# A helical minibinder against a Polaribacter DUF4251 domain

A lone histidine sits in the binding site of this DUF4251 domain-containing protein from Polaribacter. It belongs to a surface of strands bearing both polar and aliphatic side chains, bordered by loops.

Target sequence: MRFFVLGLIVVFMSCKSSNKLITPKDIENFKRKIEHQNIKVTSNFAQPLGINSGVMGLENLLPPGSTIGNINLSGSSNFFIIKKDSLEMDLPYYGQQRMSRGYNTSGSVEFSGKVASVKKEFIEKRNQYIFKYKVNTNTEMYNIVLTLHPNSSSNLVVNSSHRTTISYRGNWEELKKEKE

The starting design is a 70-residue helical minibinder: SDDDDYDYLENIIEALIYFSDDNKEDIKQFVKQIKKMGGDYVEFAKEILKDYADDDDDDEVVKLLLEALQ

A model of the two together, with the target as the first chain:
Amino acid sequence: MRFFVLGLIVVFMSCKSSNKLITPKDIENFKRKIEHQNIKVTSNFAQPLGINSGVMGLENLLPPGSTIGNINLSGSSNFFIIKKDSLEMDLPYYGQQRMSRGYNTSGSVEFSGKVASVKKEFIEKRNQYIFKYKVNTNTEMYNIVLTLHPNSSSNLVVNSSHRTTISYRGNWEELKKEKE
Amino acid sequence: SDDDDYDYLENIIEALIYFSDDNKEDIKQFVKQIKKMGGDYVEFAKEILKDYADDDDDDEVVKLLLEALQ
């Protein structure tokens, strides 16, 4: 008696879905890192909302089909640091209030201290962690939305009582853990 | 990139809704920016705003943005 064995060969085609290589374990690790609240965000580009003002000049140099200002921050030592209930930030500002304020970097976005208001939420549909801050300084009020992604990318939107809103995109990293 | 532009629009819309309707100047600047970006971006922004309006139709920022982008 002889059995004929027909081998079924399944050829795996390489699937080039480069934008979705996150596992449930990667999501769990991401959430744990963010919820530990000891992270640094470094922004690589600034995208001022008020590009119509012409203050930066870069909006006039956008290629055809480009519609958002994109200011390279690679030469800056910018940061947005979350340590539990404390926030430290120093972000270069580009944009102008409607009056005769200059457009250079003399007016950075700065704060250091405990925050009075923060809302934190993980968005299951998008695997995003969102932080929403309201921060008062002696001179200005800031409203801030920070969005964090498992692939280490970040978006940071800063509204000021005195200046036009600006967006930043960059990356986040976990800071070194202190010994217990 | 085009993906960065669409991400930007989503992030600004989310932020403007959080900031509230006290940000009328930001809303005006954002509408001008979207219109300069072109029709595909206008339609994308409308889709996002309509999803917000379907879930909760009393948000003033969503209403102002939809009115301005029609």

All structures and binding outcomes here are computed, and none has been checked by experiment. Each candidate is a mutation of the working design, the best one so far, and is compared with it.

## Helix 1 along the strands

Y18R replaces a tyrosine in binder helix 1 that lies against target K132 and V145. With this mutation, the complex is predicted to form less readily. The arginine makes a salt bridge with target E121, rests against I130 and K132, and has a backbone hydrogen bond to K132, but it does not touch V145. The new charge pair probably fails to repay the loss of an aromatic ring over that hydrophobic spot. The starting design remains the working design.

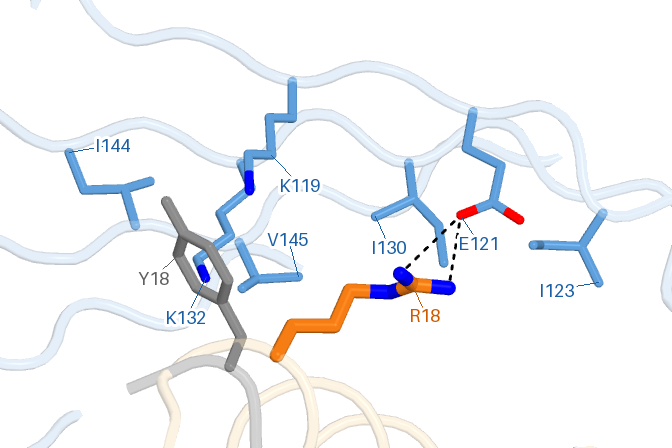
Y18R near target E121, I130, K132 and V145, with the old side chain gray, the new one orange and target residues blue. Dashes in these pictures mark polar contacts in a single prediction; the description keeps to bonds found in a majority of the models.

N11D puts a charge on a helix 1 asparagine that touches and hydrogen-bonds to target N155. Predicted affinity rises. The binder settles into a different position, with D11 against target T147 and N155 and hydrogen-bonded to the histidine, H149. The target's R169 now pairs with binder D5 instead of D4. A carboxylate is a good acceptor for a histidine donor, which may explain the gain, though the repositioning could also contribute. N11D enters the working design.

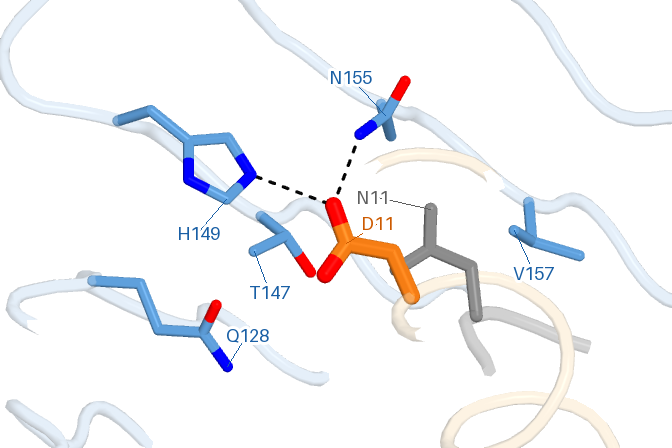
N11D with target T147, H149 and N155.

F19M changes the helix 1 phenylalanine that covers target N143, I144, V145, V157 and N159. Under this mutation, modelled binding is better. Methionine touches the same residues, while binder E14 gains a hydrogen bond to target Q128 and binder Y18 meets target I130. A flexible side chain may fit this patch more comfortably than a rigid ring and let its neighbors settle. The mutation is kept, so the working design now carries N11D/F19M.

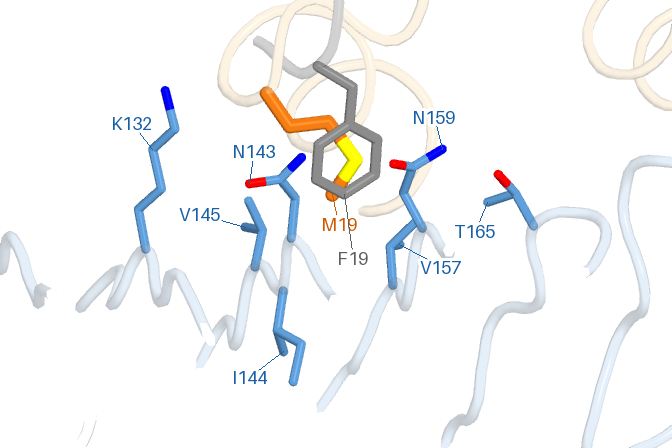
F19M with target N143, I144, V145, V157 and N159.

## The ends of the binder and the histidine pocket

D3Q removes a charge near the binder's N-terminus, where the aspartate has no lasting contact with the target. The variant's predicted grip is about as tight as before. Glutamine finds no partner either, as one would expect outside the interface, and the working design keeps D3.

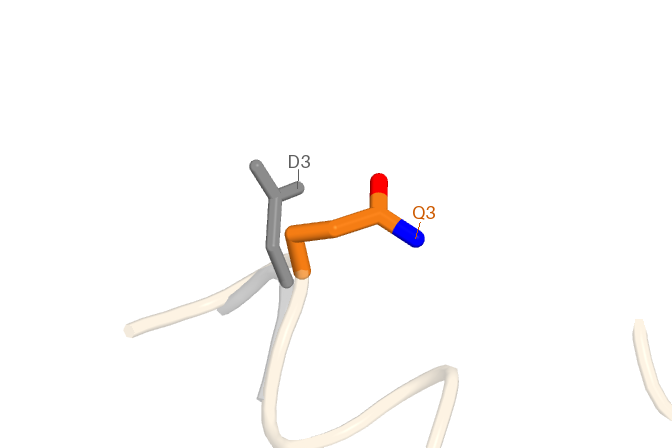
D3Q, with no target residue near enough to draw.

D4N neutralizes the next binder residue, which paired with target R169 at the start but is free in the working design. The binder is predicted to hold the target about as firmly. N4 also stays clear of the target, and the charge is probably dispensable now that binder D5 serves R169. The mutation is not adopted.

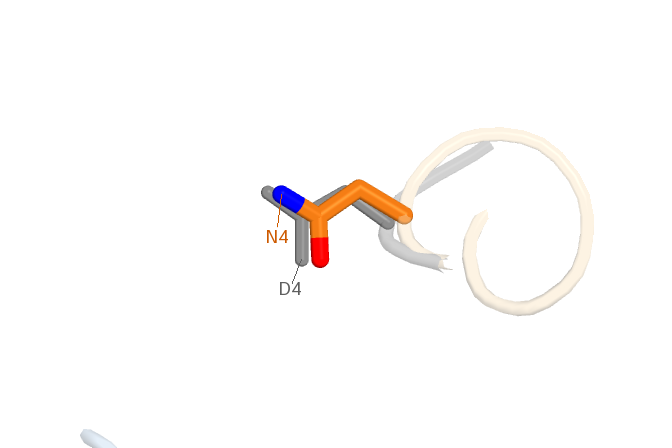
D4N, which has no target residue close enough to show.

D11E lengthens the binder aspartate that, in the working design, touches target T147, H149 and N155, hydrogen-bonds to H149 and forms a salt bridge with R126. The complex is expected to form far less readily. Glutamate still reaches H149 and N155 but loses T147 and R126. The binder moves, and its E10–R126 and D5–R169 salt bridges to the target break. Since the charge is unchanged, the extra methylene is the likely cause: this pocket seems to need a carboxylate close to the helix. D11 stays.

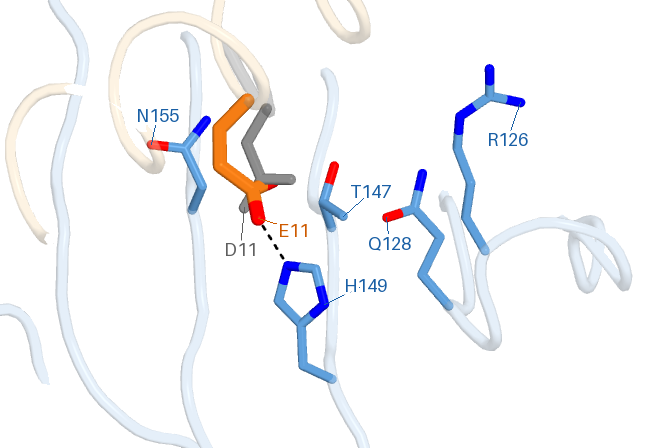
D11E among target R126, T147, H149 and N155.

D54E makes the same substitution in binder helix 3, at an aspartate with no persistent target contact. Computed affinity stays roughly level. The glutamate remains unengaged, and a new hydrogen bond from binder K36 to target S53 brings no evident benefit. The working design is unchanged.

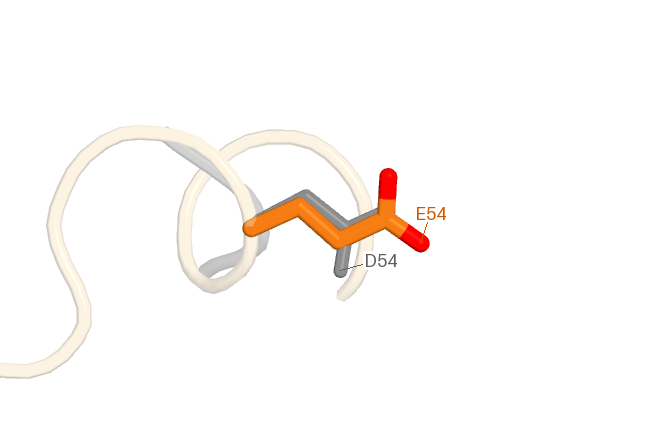
D54E, with no target residue within drawing range.

## Helix 2 and the target's loops

Q33E alters a binder helix 2 glutamine that hydrogen-bonds to target Q47 and to the backbone of P48. Predicted binding is much worse. E33 makes neither bond and lies against target G50 in a displaced complex, where binder I12 loses target L49 and binder D11 loses R126. Glutamine can donate a hydrogen bond to a backbone carbonyl and charged glutamate cannot, so the missing donor is a plausible cause. Q33 is retained.

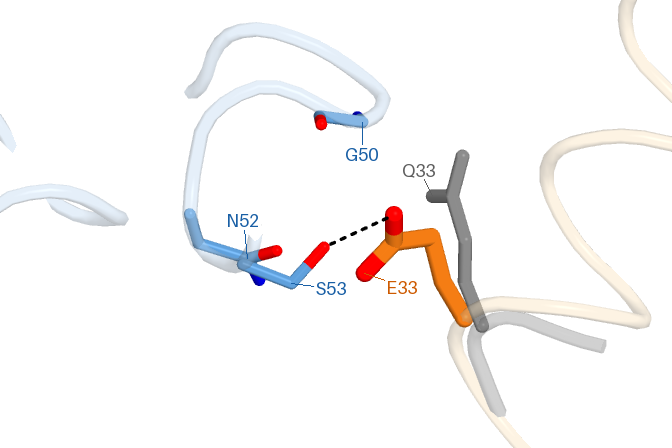
Q33E near target G50, N52 and S53, with the old binder overlaid on the new pose.

D26N takes the charge off a helix 2 aspartate that touches target G50, forms a salt bridge with R98 and hydrogen-bonds to both the side chain and backbone of T165. The modelled grip is far looser than before. Asparagine hydrogen-bonds to target N159 and T165, but the R98 bridge is gone, and the binder shifts enough to break helix 1 salt bridges too. The side chains are nearly the same size, which suggests that the charge anchors this position. The candidate is dropped.

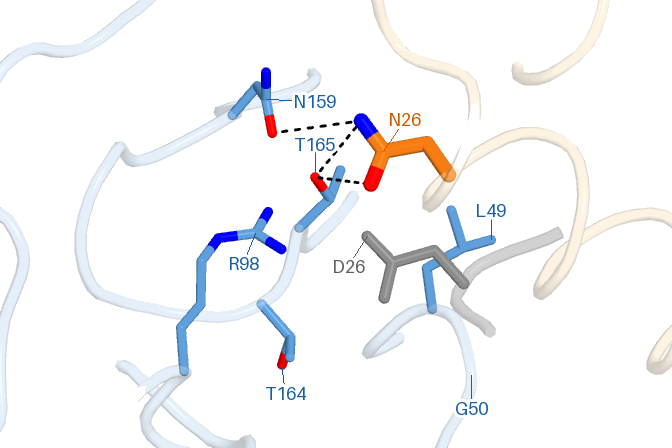
D26N with target G50, R98, N159 and T165.

F30W enlarges a helix 2 phenylalanine that sits against target L49 and shares a main-chain hydrogen bond with it. The binder is predicted to hold the target much less firmly. Tryptophan leaves L49 and only grazes target T165, and the repositioned binder also loses its I12 contact with L49. The larger ring probably cannot fit while helix 2 stays close to the loop. F30 remains.

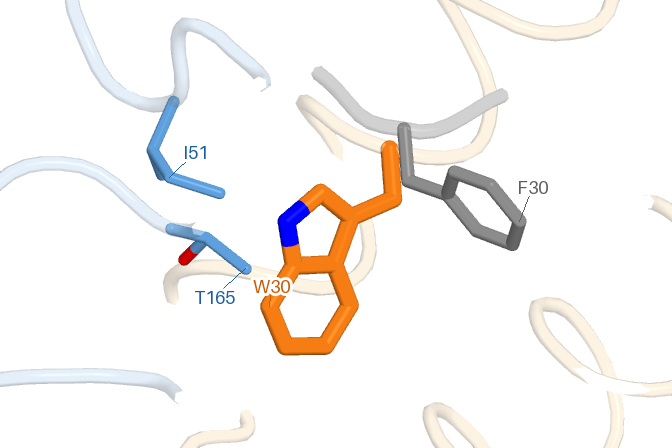
F30W near target I51 and T165, with the old binder superimposed on the new pose.

Q29N shortens a helix 2 glutamine that runs along target G50, I51 and N52. The complex is predicted to form about as readily. Asparagine gives up N52, keeps G50 and I51, and adds a hydrogen bond to the G50 backbone. The exchange appears to be even, so the working design keeps Q29.

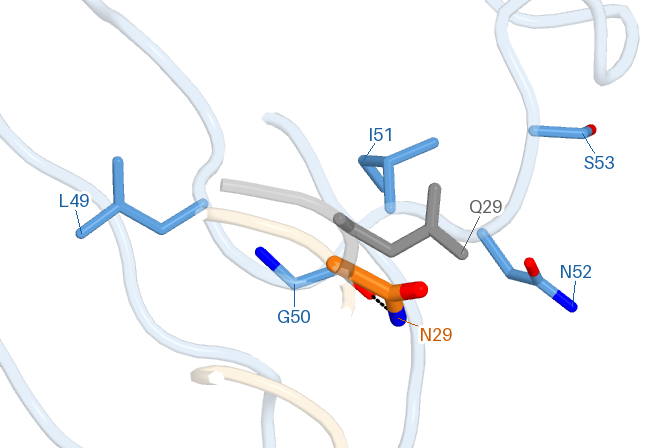
Q29N beside target G50, I51 and N52.

## The valine patch and its surroundings

A15Y places a large ring where a helix 1 alanine meets target V145 and V157. Predicted affinity falls sharply. Tyrosine touches both valines and extends to target N143 and N159, but the binder is displaced, with its D5 losing target R169 and its E10 losing contact with R126. The added bulk probably keeps the helix from lying close to the strands. The mutation is set aside.

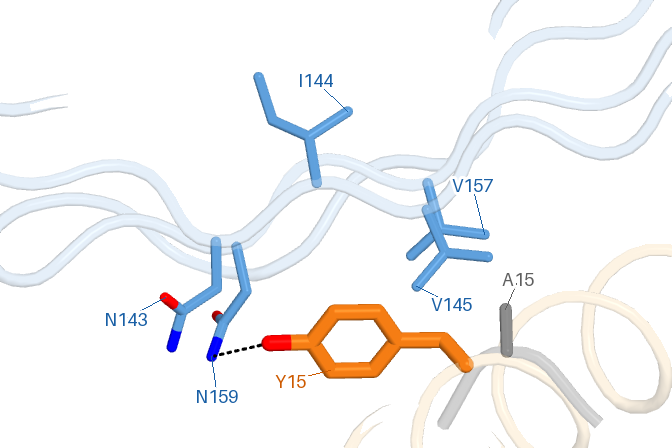
A15Y with target N143, V145, V157 and N159.

A15T puts a smaller, β-branched residue in place of that same alanine over the target valines. Under this mutation, computed binding is far worse. No reliable bound arrangement emerges, so there are no new contacts to interpret. Even modest extra bulk may be too much here, and threonine is also less suited to a helix than alanine. The working design keeps A15.

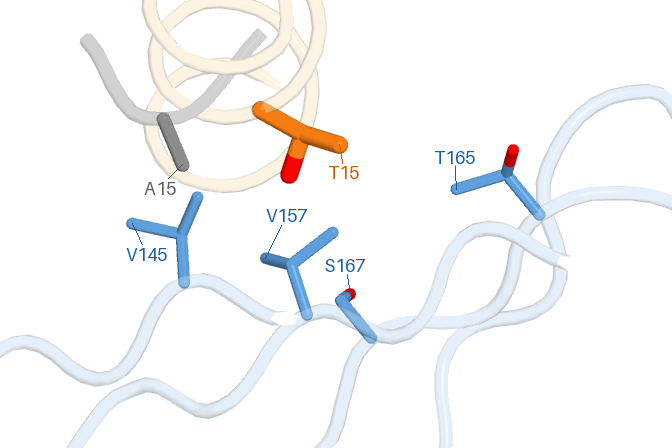
A15T with target V145, V157, T165 and S167.

D26M swaps a hydrophobic chain for the binder aspartate that engages target G50, R98 and T165. The predicted grip is much looser. Methionine lies against target N143 and N159 in a rearranged complex, and binder D5 and E10 lose their salt bridges. As with D26N, the likely explanation is that a neutral side chain cannot replace the carboxylate at R98. D26 stays.

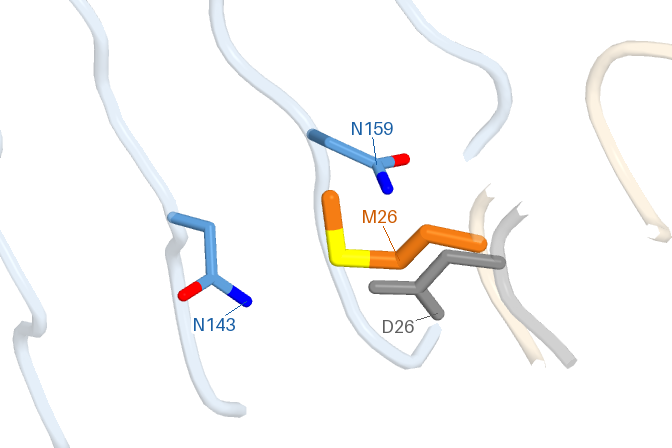
D26M near target N143 and N159, with the old binder laid over the new pose.

I12L moves the branch point of a helix 1 isoleucine that touches target L49 and S167. The binder is expected to hold the target less firmly. Leucine meets target V157 instead, while binder D11 loses target T147 and binder M19 loses I144. Size and hydrophobicity are essentially unchanged, so shape is the likely difference. I12 is retained.

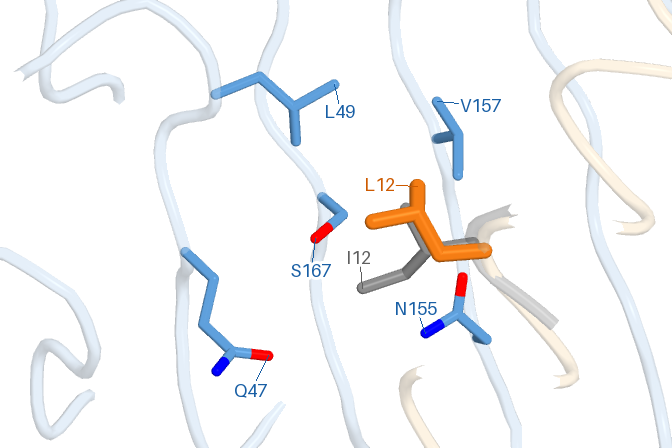
I12L with target L49, V157 and S167.

N23T changes an asparagine in the loop between binder helices 1 and 2 that only brushes target R98. The complex is predicted to form less readily. Threonine has no regular partner on the target, yet the binder moves and its D11 loses packing against target T147 and H149. Direct contacts do not explain this, though an altered loop conformation might. The candidate is not carried forward.

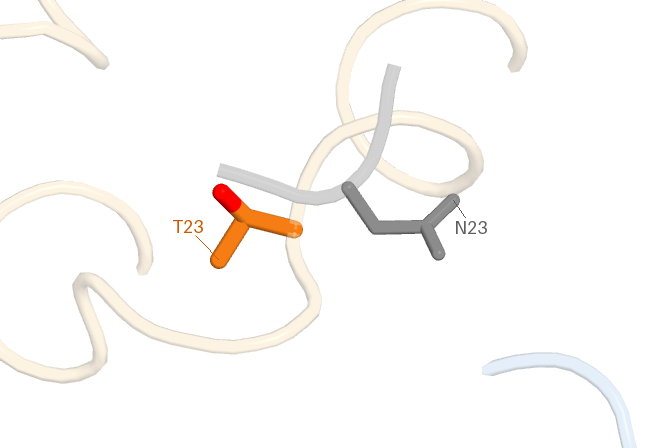
N23T, with the old binder overlaid on the new pose and no target residue near enough to draw.

A15L offers target V145 and V157 an aliphatic side chain larger than the binder alanine they touch. Modelled affinity falls steeply. Leucine reaches the same target residues as tyrosine did, and the displaced binder loses its D5–R169 and D11–R126 salt bridges. Leucine is hydrophobic and favors helices, so size is the simplest explanation covering all the substitutions at this position. A15 stays.

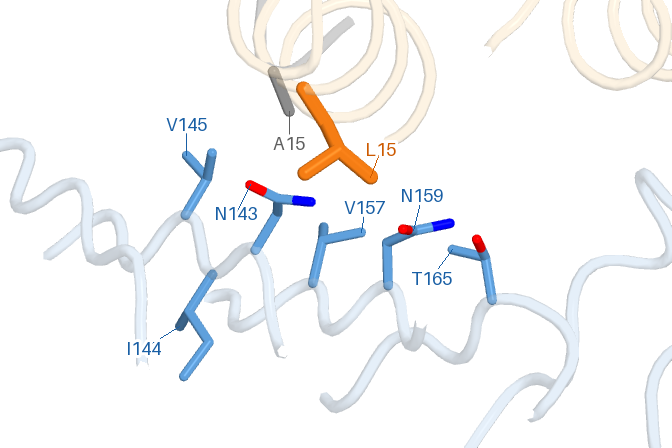
A15L with target N143, V145, V157 and N159.

## The interface as a whole

The best design overall is N11D/F19M, which is predicted to bind better than the starting design and has a confidently modelled interface.

Final sequence: SDDDDYDYLEDIIEALIYMSDDNKEDIKQFVKQIKKMGGDYVEFAKEILKDYADDDDDDEVVKLLLEALQ

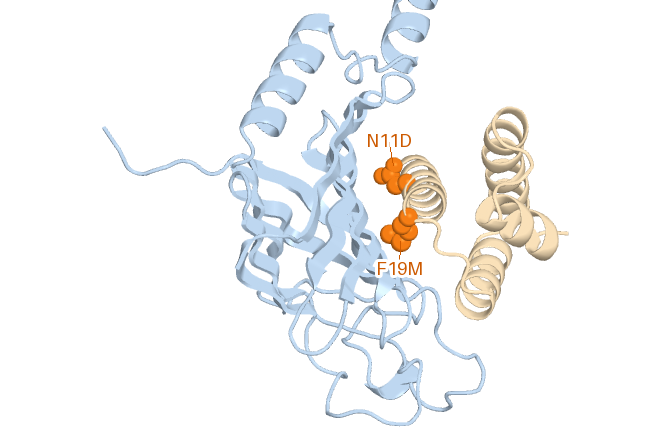
The final complex, with the target pale blue, the binder pale orange and the N11D/F19M side chains as orange spheres.

Along helix 1, the predictions favor a short carboxylate at binder position 11, facing target H149 and R126, and alanine at 15 over V145 and V157. Methionine suits position 19 better than phenylalanine, isoleucine suits 12 better than leucine, and tyrosine suits 18 better than arginine. Binder D5 and E10 add salt bridges to target R169 and R126, which often break in candidates with much weaker predicted binding.

Along helix 2, they favor aspartate at binder position 26 for target R98 and T165, phenylalanine at 30 against L49, and glutamine at 33 for Q47 and the P48 backbone. Asparagine is preferred to threonine at loop position 23. Binder positions 3, 4, 29 and 54 tolerate the conservative mutations tried, without gain.

The predictions argue most strongly against adding bulk at 15 or 30, lengthening the acid at 11, removing the charge at 26, or introducing a negative charge at 33.